Student: The target is a DinB family protein from unclassified Chloroflexota: MVARAGHRLRGAPTAGATMTKAGSTEADDLEQLLRGLQEAHESLVEALKGADQERFAEQDGGDSGKAIIERTSDDVNFYYGRLAARAISLPQPPCVQRADFSSLREAVAALQVAHRRFTNLLHDLTPKDLARQAADPELGSYTMRQILEMATSHYALRAQQLAEVQRGTAPAGS

The starting nanobody, numbered sequentially, is: QVQLVESGGGLVQAEGSLRLSCLVSGDTLRYNDVGWYRQAPGKQREFVARIWETGVTGYADSVRGRFTISKDNSKKTLYLQMGSLQPEDTAVYYCRLDGKRDYWGQGTQVTVSS

Predicted complex (target, then binder):
């Protein structure tokens, strides 16, 4: 995350925590949101790389690692990318096929591609853009800040779900 | 096979309140995005509210501030609390599970009298 390497700035951890010290700025908020997003993505990728290949498609009374990561890729490609582009008036991303991964290696690569596609939409994002709103007739209305927070939280949730499935206990116990 | 069963519809006076429920089979409520749609006679089905897997909610502009979506994973139930109801809210309300396949309930009628 090249732009995030200059992190002299402090950001708020959440929208509700924006009552931070007077030294915080809109640029600090954007930088922290983008850093958090990248860190959550990287954490999920590392968890996936450490996952058991034999258990990737296994459904022990619940969801599988394969299903969890396929939904993650689809969420990024079809929901967060779509909402983000709408919020800043960019063209909608092209329609891609829903994920159906045959291997752990394919899932890792596809998730990284989906994330790169999503973050490419954010390249020219400015701090004022955080207040811009996507009004989607099927997904609802969200600010750019909310979209970034949602995507970050979703990556974290997926990493938790993956860890639960990979321990060999059914998700029903979690 | 996923089953969705709506209940709680009925006739209510304008400015009244109503709570819809949608019972979702299996563990699918926990792992999927779910929402409410509605269809008035002669109109296309329209989005009402959505709750994301993370718990984040989204609303159509026409119901924002009046309706609240929520879920209870332990009871496998999606809810729609509808307040300040108006005659234009009259419709059949459907719950939807947005997973790898779309699943729809049979609908429950809400009628708001003036």
């Amino acid at each position: 995350m090249v732009a995030r390497a200059g992190h002299r700035l402090r950001g708020a951890p959440t929208a509700g925590a924006t009552m931070t010290k007077a030294g915080s700025t809109e640029a600090d908020d954007l930088e922290q949101l983008l850093r958090g997003l990248q860190e959550a993505h990287e954490s999920l990728v590392e968890a996936l790389k450490g996952a058991d290949q034999e258990r990737f498609a296994e459904q022990d009374g619940g969801d599988s690692g394969k299903a969890i990561i396929e939904r993650t890729s689809d969420d990024v490609n079809f929901y967060y990318g779509r909402l983000a582009a709408r919020a800043i008036s960019l063209p909608q991303p092209p329609c891609v096929q829903r994920a159906d991964f045959s291997s752990l290696r394919e899932a890792v690569a596809a998730l990284q591609v989906a994330h790169r596609r999503f973050t490419n939409l954010l390249h020219d994002l400015t701090p004022k853009d955080l207040a811009r709103q996507a009004a989607d007739p099927e997904l609802g209305s969200y600010t750019m800040r909310q979209i970034l927070e949602m995507a970050t939280s979703h990556y974290a949730l997926r990493a938790q779900q993956l860890a639960e499935v990979q321990r060999g206990t059914a998700p029903a116990g979690s | 096979q996923v089953q969705l069963v709506e209940s709680g519809g009925g006739l209510v006076q304008a400015e009244g309140s109503l709570r819809l429920s949608c019972l979702v089979s299996g563990d699918t409520l926990r792992y999927n995005d779910v929402g409410w749609y509605r269809q008035a006679p002669g109109k296309q089905r329209e989005f009402v509210a959505r709750i994301w897997e993370t718990g984040v909610t989204g609303y159509a502009d026409s119901v924002r501030g009046r309706f609240t979506i929520s879920k209870d994973n332990s009871k496998k139930t999606l809810y729609l609390q509808m307040g300040s109801l108006q005659p234009e809210d009259t419709a059949v309300y459907y719950c939807r599970l947005d997973g790898k396949r779309d699943y729809w309930g049979q609908g429950t009628q809400v009628t708001v009298s003036s």

Tutor: Every structure and binding effect we discuss is a computed prediction, with no measurement behind it.

Student: What does R30Q do in the binder's CDR1?

Tutor: It scores level with the starting design, which remains the baseline. R30 only grazes target E164 and glutamine finds no steady partner, so there seems little to lose.

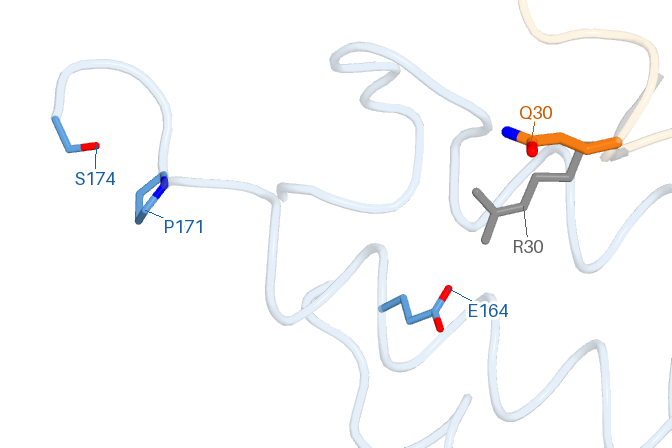
R30Q near target E164, with the old side chain gray, the new one orange and target residues blue. Here and below, any dashes link polar atoms that lie close in one sampled model; only those that persist from model to model count as bonds in the text.

Student: And Y31L in CDR1 with E53F in CDR2?

Tutor: This design is predicted to bind better and becomes the baseline. F53 gives up glutamate's salt bridge to target R158 and hydrogen bond to Q161, and lies against the target's helical H154, L157 and R158. That patch may suit a broad nonpolar ring. L31 keeps contact with target Q161, adds D63, and moves its backbone hydrogen bond from R71 to R158. Either mutation could contribute.

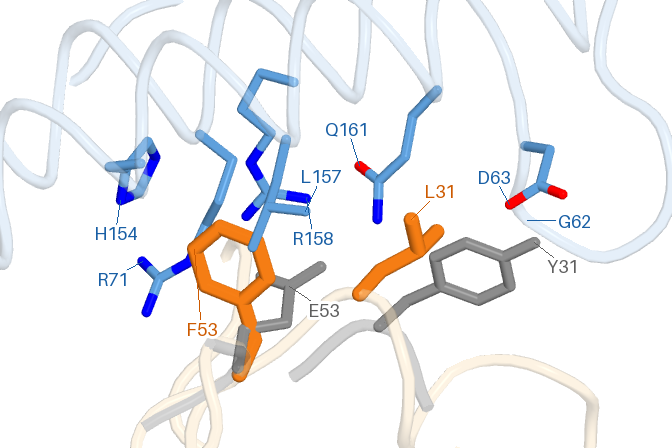
E53F and Y31L with target D63, R71, H154, L157, R158 and Q161.

Student: What about W52A with G58F, both in CDR2?

Tutor: The pair scores far below the baseline, with no reliable binding arrangement. W52 normally nestles among target Y79, Y80, L139, Y142 and M150 and hydrogen-bonds to Y142. Alanine probably leaves that space empty, while phenylalanine may crowd target L139 and Y142, which G58 just brushes.

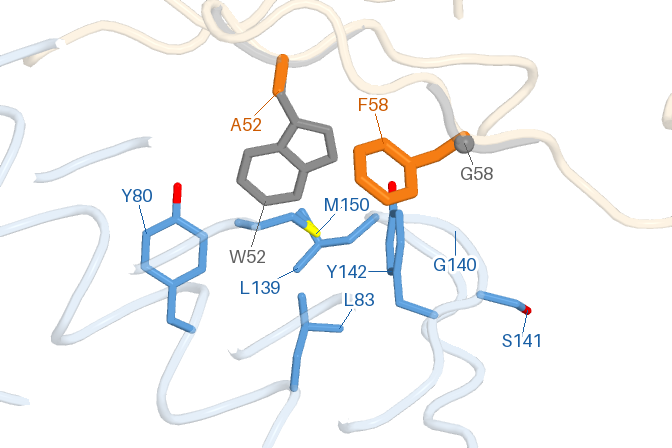
W52A and G58F laid onto the earlier pose, near target Y80, L139, Y142 and M150.

Student: Suppose we combine L31Y with G99A in CDR3?

Tutor: The result is superior by the score, so both carry forward. The restored tyrosine keeps leucine's links to target R158 and Q161, loses D63, and gains a hydrogen bond to E164. A99 loses glycine's backbone bond to target R71, while binder N32 picks up a bond to that arginine. The pairing leaves the credit unassigned.

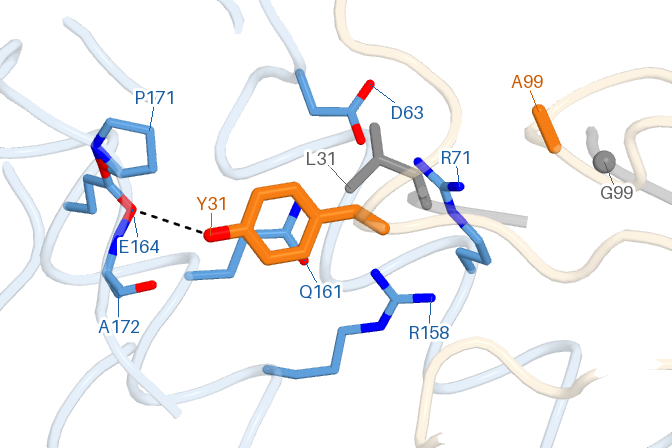
L31Y and G99A with target R71, R158, Q161 and E164.

Student: How does Y59F in CDR2 fare alongside A99V?

Tutor: The score hardly moves, and the baseline stays. Either ring at 59 only skims target G140, and valine loses alanine's faint contact with target R71. Both positions look peripheral.

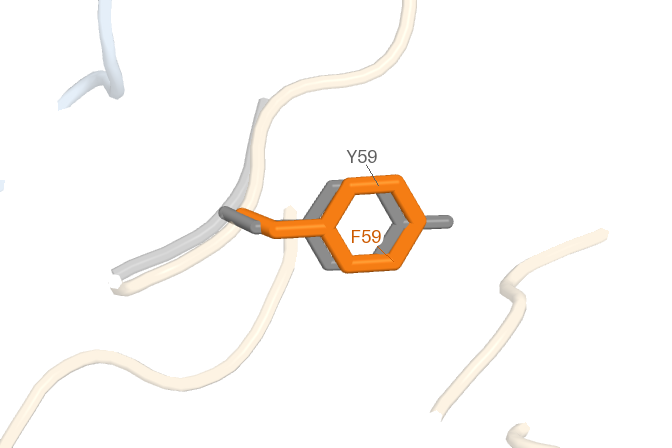
Y59F, with no target residue close enough to draw.

Student: And Y31N with Y59E?

Tutor: That is about even with the baseline, so neither is kept. N31 retains the backbone bond to target R158 and contact with Q161, but loses E164, suggesting that bond is dispensable. E59 still just skims target G140.

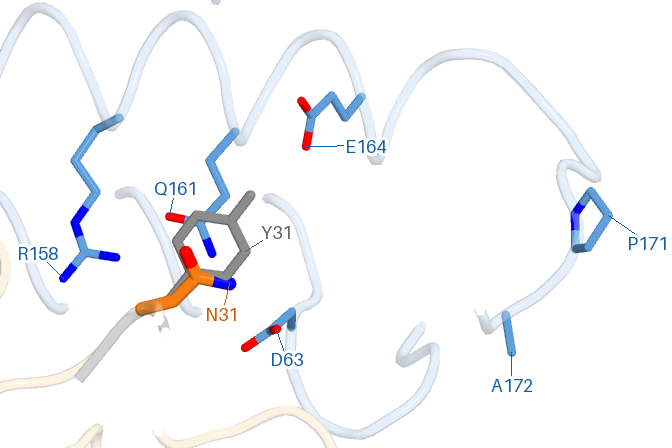
Y31N near target R158, Q161 and E164.

Student: What happens with F53A and, in CDR3, D98G?

Tutor: The design is predicted to bind far worse. Alanine only grazes target L157, where the ring covered H154, L157 and R158. G98 makes a backbone bond to target R71 but lacks aspartate's hydrogen bond to Y79. Either loss could be costly.

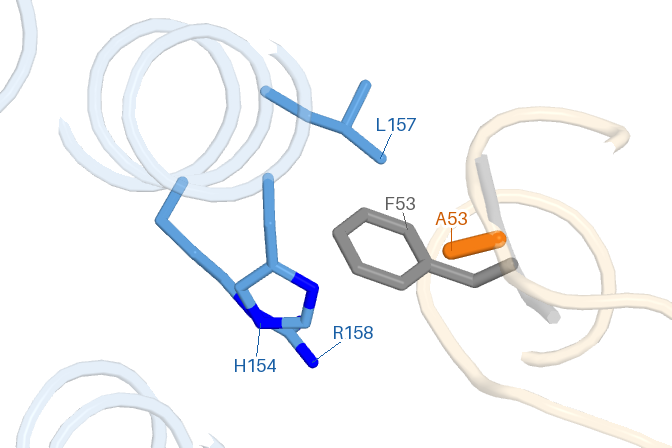
F53A near target H154, L157 and R158.

Student: What about Y59Q alone?

Tutor: It ties with the baseline and is dropped. Glutamine, like tyrosine, scarcely reaches target G140, which may explain the tolerance.

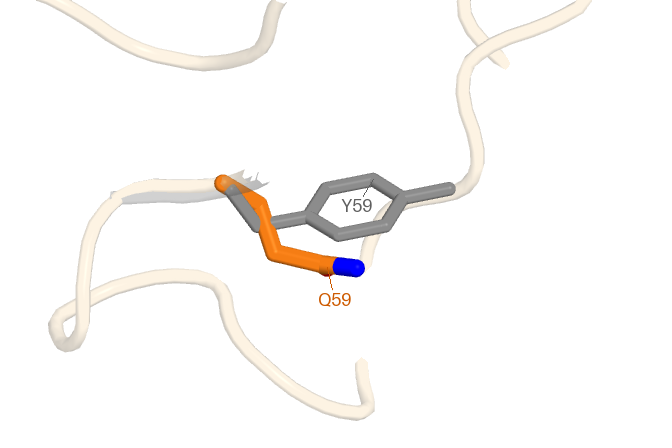
Y59Q, with no target residue near enough to show.

Student: And W52Y?

Tutor: It is far inferior by the score, and the binder has no dependable placement. Tyrosine is aromatic and can hydrogen-bond, but apparently cannot replace tryptophan's larger, fused rings among target Y79, Y80, L83, L139, Y142 and M150. As a lone mutation, this shows how much the prediction depends on W52.

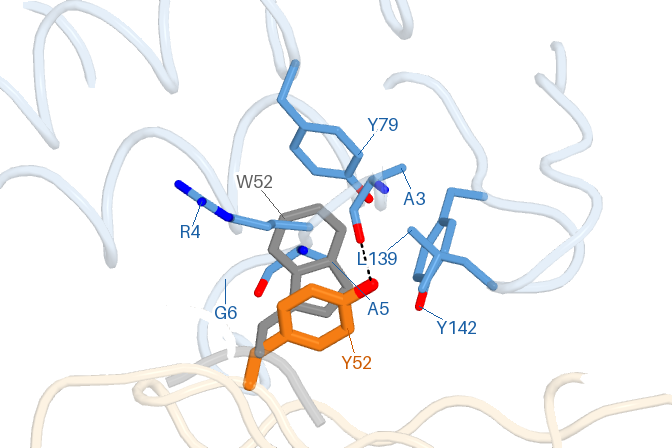
W52Y with target residues including Y79, L139 and Y142.

Student: What does V56F do in CDR2?

Tutor: It scores above the baseline and replaces it. Valine touches target Y142 and M150, whereas phenylalanine rests on the helix at E149 and M150, plausibly covering more surface. In the binder's framework, Y37 also gains a hydrogen bond to target E138, and F47 meets target G140.

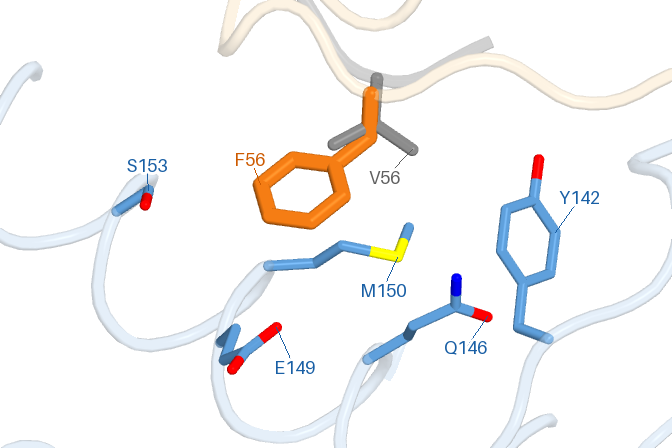
V56F near target Y142, E149 and M150.

Student: Then how about F53P with F56L?

Tutor: Predicted binding is much worse. Proline loses target H154 and scarcely reaches L157 and R158, and it may also distort the loop. L56 touches target Y142 and M150, as valine did, and leaves E149. Both rings go at once, so their costs cannot be separated.

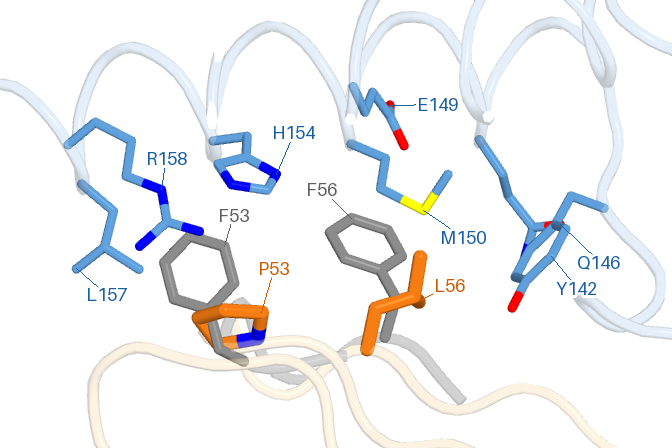
F53P and F56L with target Y142, E149, M150, H154, L157 and R158.

Student: And Y31D with G58E?

Tutor: This scores far below the baseline, and no convincing complex emerges. Aspartate might be repelled by target E164, tyrosine's former partner. Glutamate might fit poorly where G58 sits beside target L139, G140 and Y142. Without a trustworthy structure, both remain guesses.

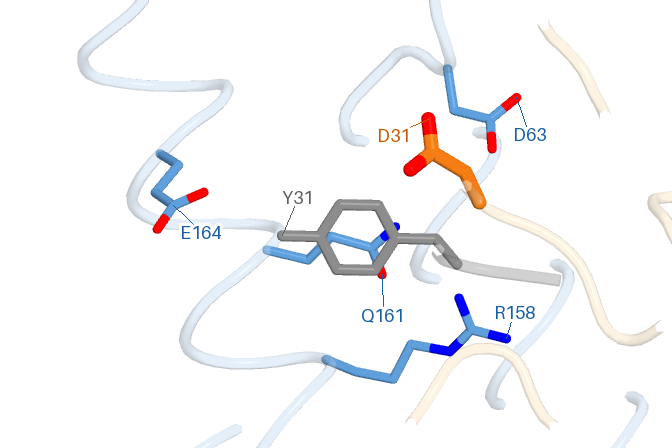
Y31D near target D63, R158, Q161 and E164.

Student: What comes of F56I with K100R in CDR3?

Tutor: The design is inferior by the score. I56 trades target E149 for Y142 while keeping M150, and binder Y37 loses its bond to target E138. R100 preserves lysine's salt bridge to target E70 and lies against E70 and R71, but approaches the target's positively charged R98. Either the lost ring or repulsion could be responsible.

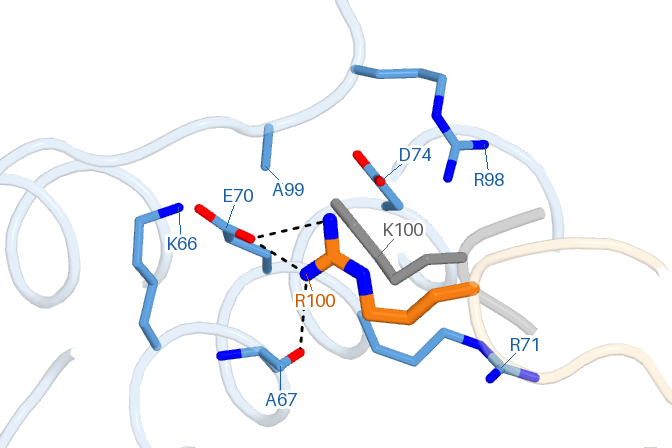
K100R near target E70, R71 and R98.

Student: And T57K with G58M in CDR2?

Tutor: They are predicted to bind far worse. K57 loses threonine's light touch on target Y142. M58 presses against target G140, S141 and Y142, while binder F56 leaves target E149 and binder F47 leaves target P137. Methionine adds contacts, but may wedge its neighbors out of place.

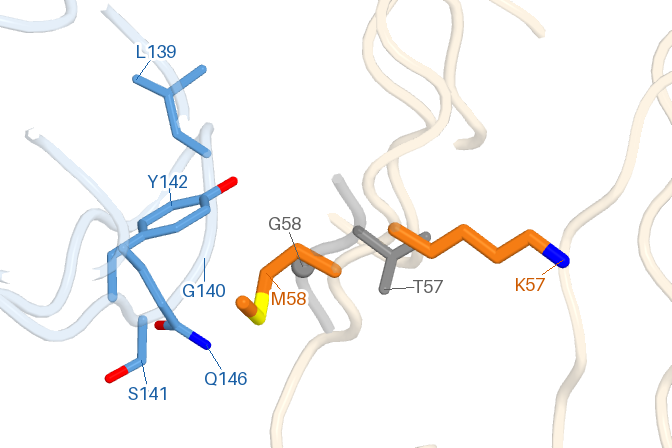
T57K and G58M with target L139, G140, S141 and Y142.

Student: What if we pair Y31L with F53E?

Tutor: That design scores far below the baseline. E53 regains its salt bridge to target R158 and hydrogen bond to Q161, but loses H154. The binder shifts, L31 has no steady partner, and binder D33 and D98 lose bonds to target R71. Since L31 appeared in an earlier improvement, I suspect losing F53 matters more, though this pair cannot prove it.

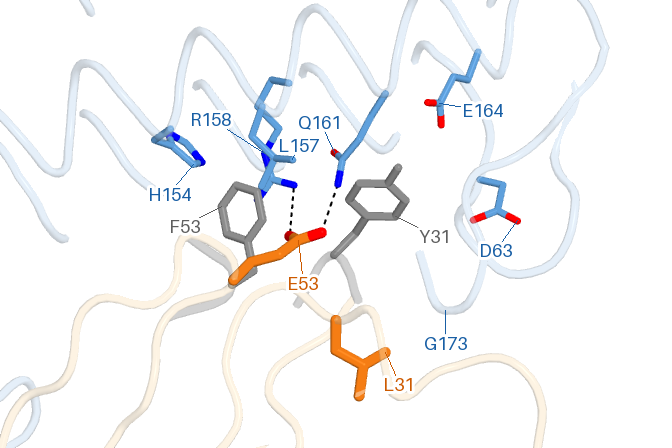
Y31L and F53E with target H154, L157, R158, Q161 and E164.

Student: How about R30Y?

Tutor: It is roughly equal by the score and is not kept. Where arginine only grazes target E164, tyrosine hydrogen-bonds to it, lies against Q161 and bonds to Q161 through the backbone. The contacts do not explain why this brings no gain.

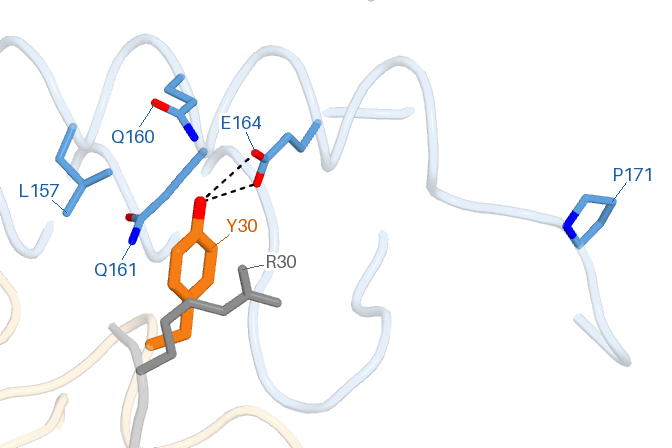
R30Y near target Q161 and E164.

Student: And A99G?

Tutor: Predicted binding is essentially unchanged, so A99 stays. Glycine loses the faint contact with target R71, and binder D98 loses its salt bridge there. This hints that the earlier gain from L31Y and G99A owed more to tyrosine, although the baseline has since changed.

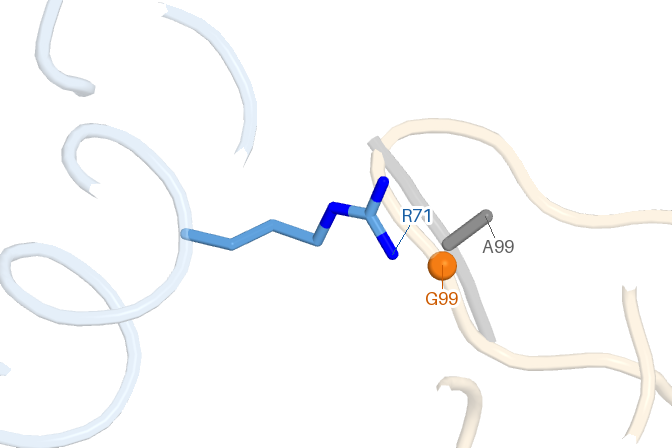
A99G beside target R71.

Student: What about Y59D with K100R?

Tutor: It scores on a par with the baseline, which stands. D59 only brushes target G140 and S141. R100 bridges to target E70 and D74 and hydrogen-bonds to the backbone of the target's A99, while binder D98 loses its salt bridge to target R71. Arginine's tolerance here points toward F56I as the likelier cause of the earlier drop.

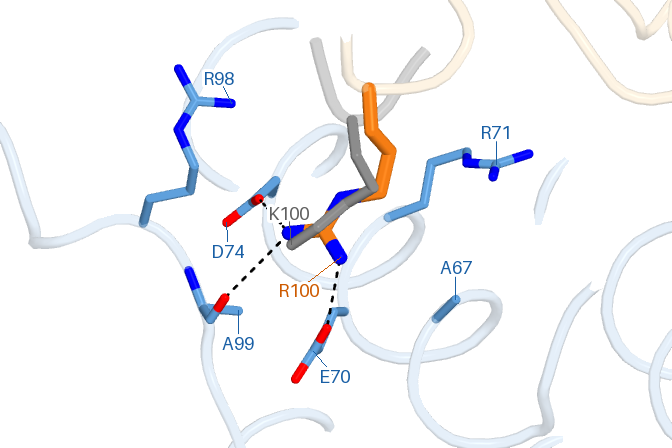
K100R with target E70, R71, D74 and A99.

Student: Which design is best overall?

Tutor: The one carrying E53F, V56F and G99A, with Y31 restored. It scores far above the start and has a confidently predicted interface: QVQLVESGGGLVQAEGSLRLSCLVSGDTLRYNDVGWYRQAPGKQREFVARIWFTGFTGYADSVRGRFTISKDNSKKTLYLQMGSLQPEDTAVYYCRLDAKRDYWGQGTQVTVSS

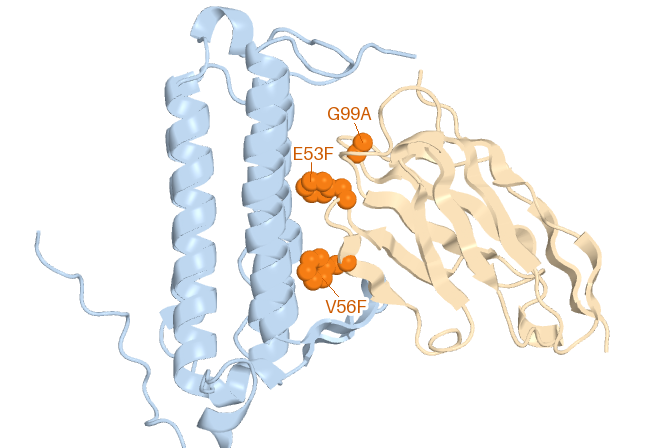
The final complex, with the target pale blue, the binder pale orange and side chains that differ from the start as orange spheres.

Student: So what does this target want from a binder?

Tutor: The predictions favor large aromatic side chains in CDR2: tryptophan at 52 among target Y79, Y80, L139, Y142 and M150, phenylalanine at 53 on target H154, L157 and R158, and phenylalanine at 56 on target E149 and M150. Single mutations support 52 and 56, while the case for 53 rests on pairs.

Around that core, the best model places binder F47 and Y37 against the target's P137 to G140 stretch, and binder Y31 by target R158 and Q161. Binder N32, D33 and D98 offer polar or acidic partners to target R71, and a positive side chain at 100 meets target E70. Binder positions 30, 59 and 99 tolerate the substitutions tried.

The predictions argue against shrinking or replacing the CDR2 rings, even for a salt bridge. They also favor leaving glycine at 58, since every design with a larger residue there scores far below its baseline, though each carries a second mutation.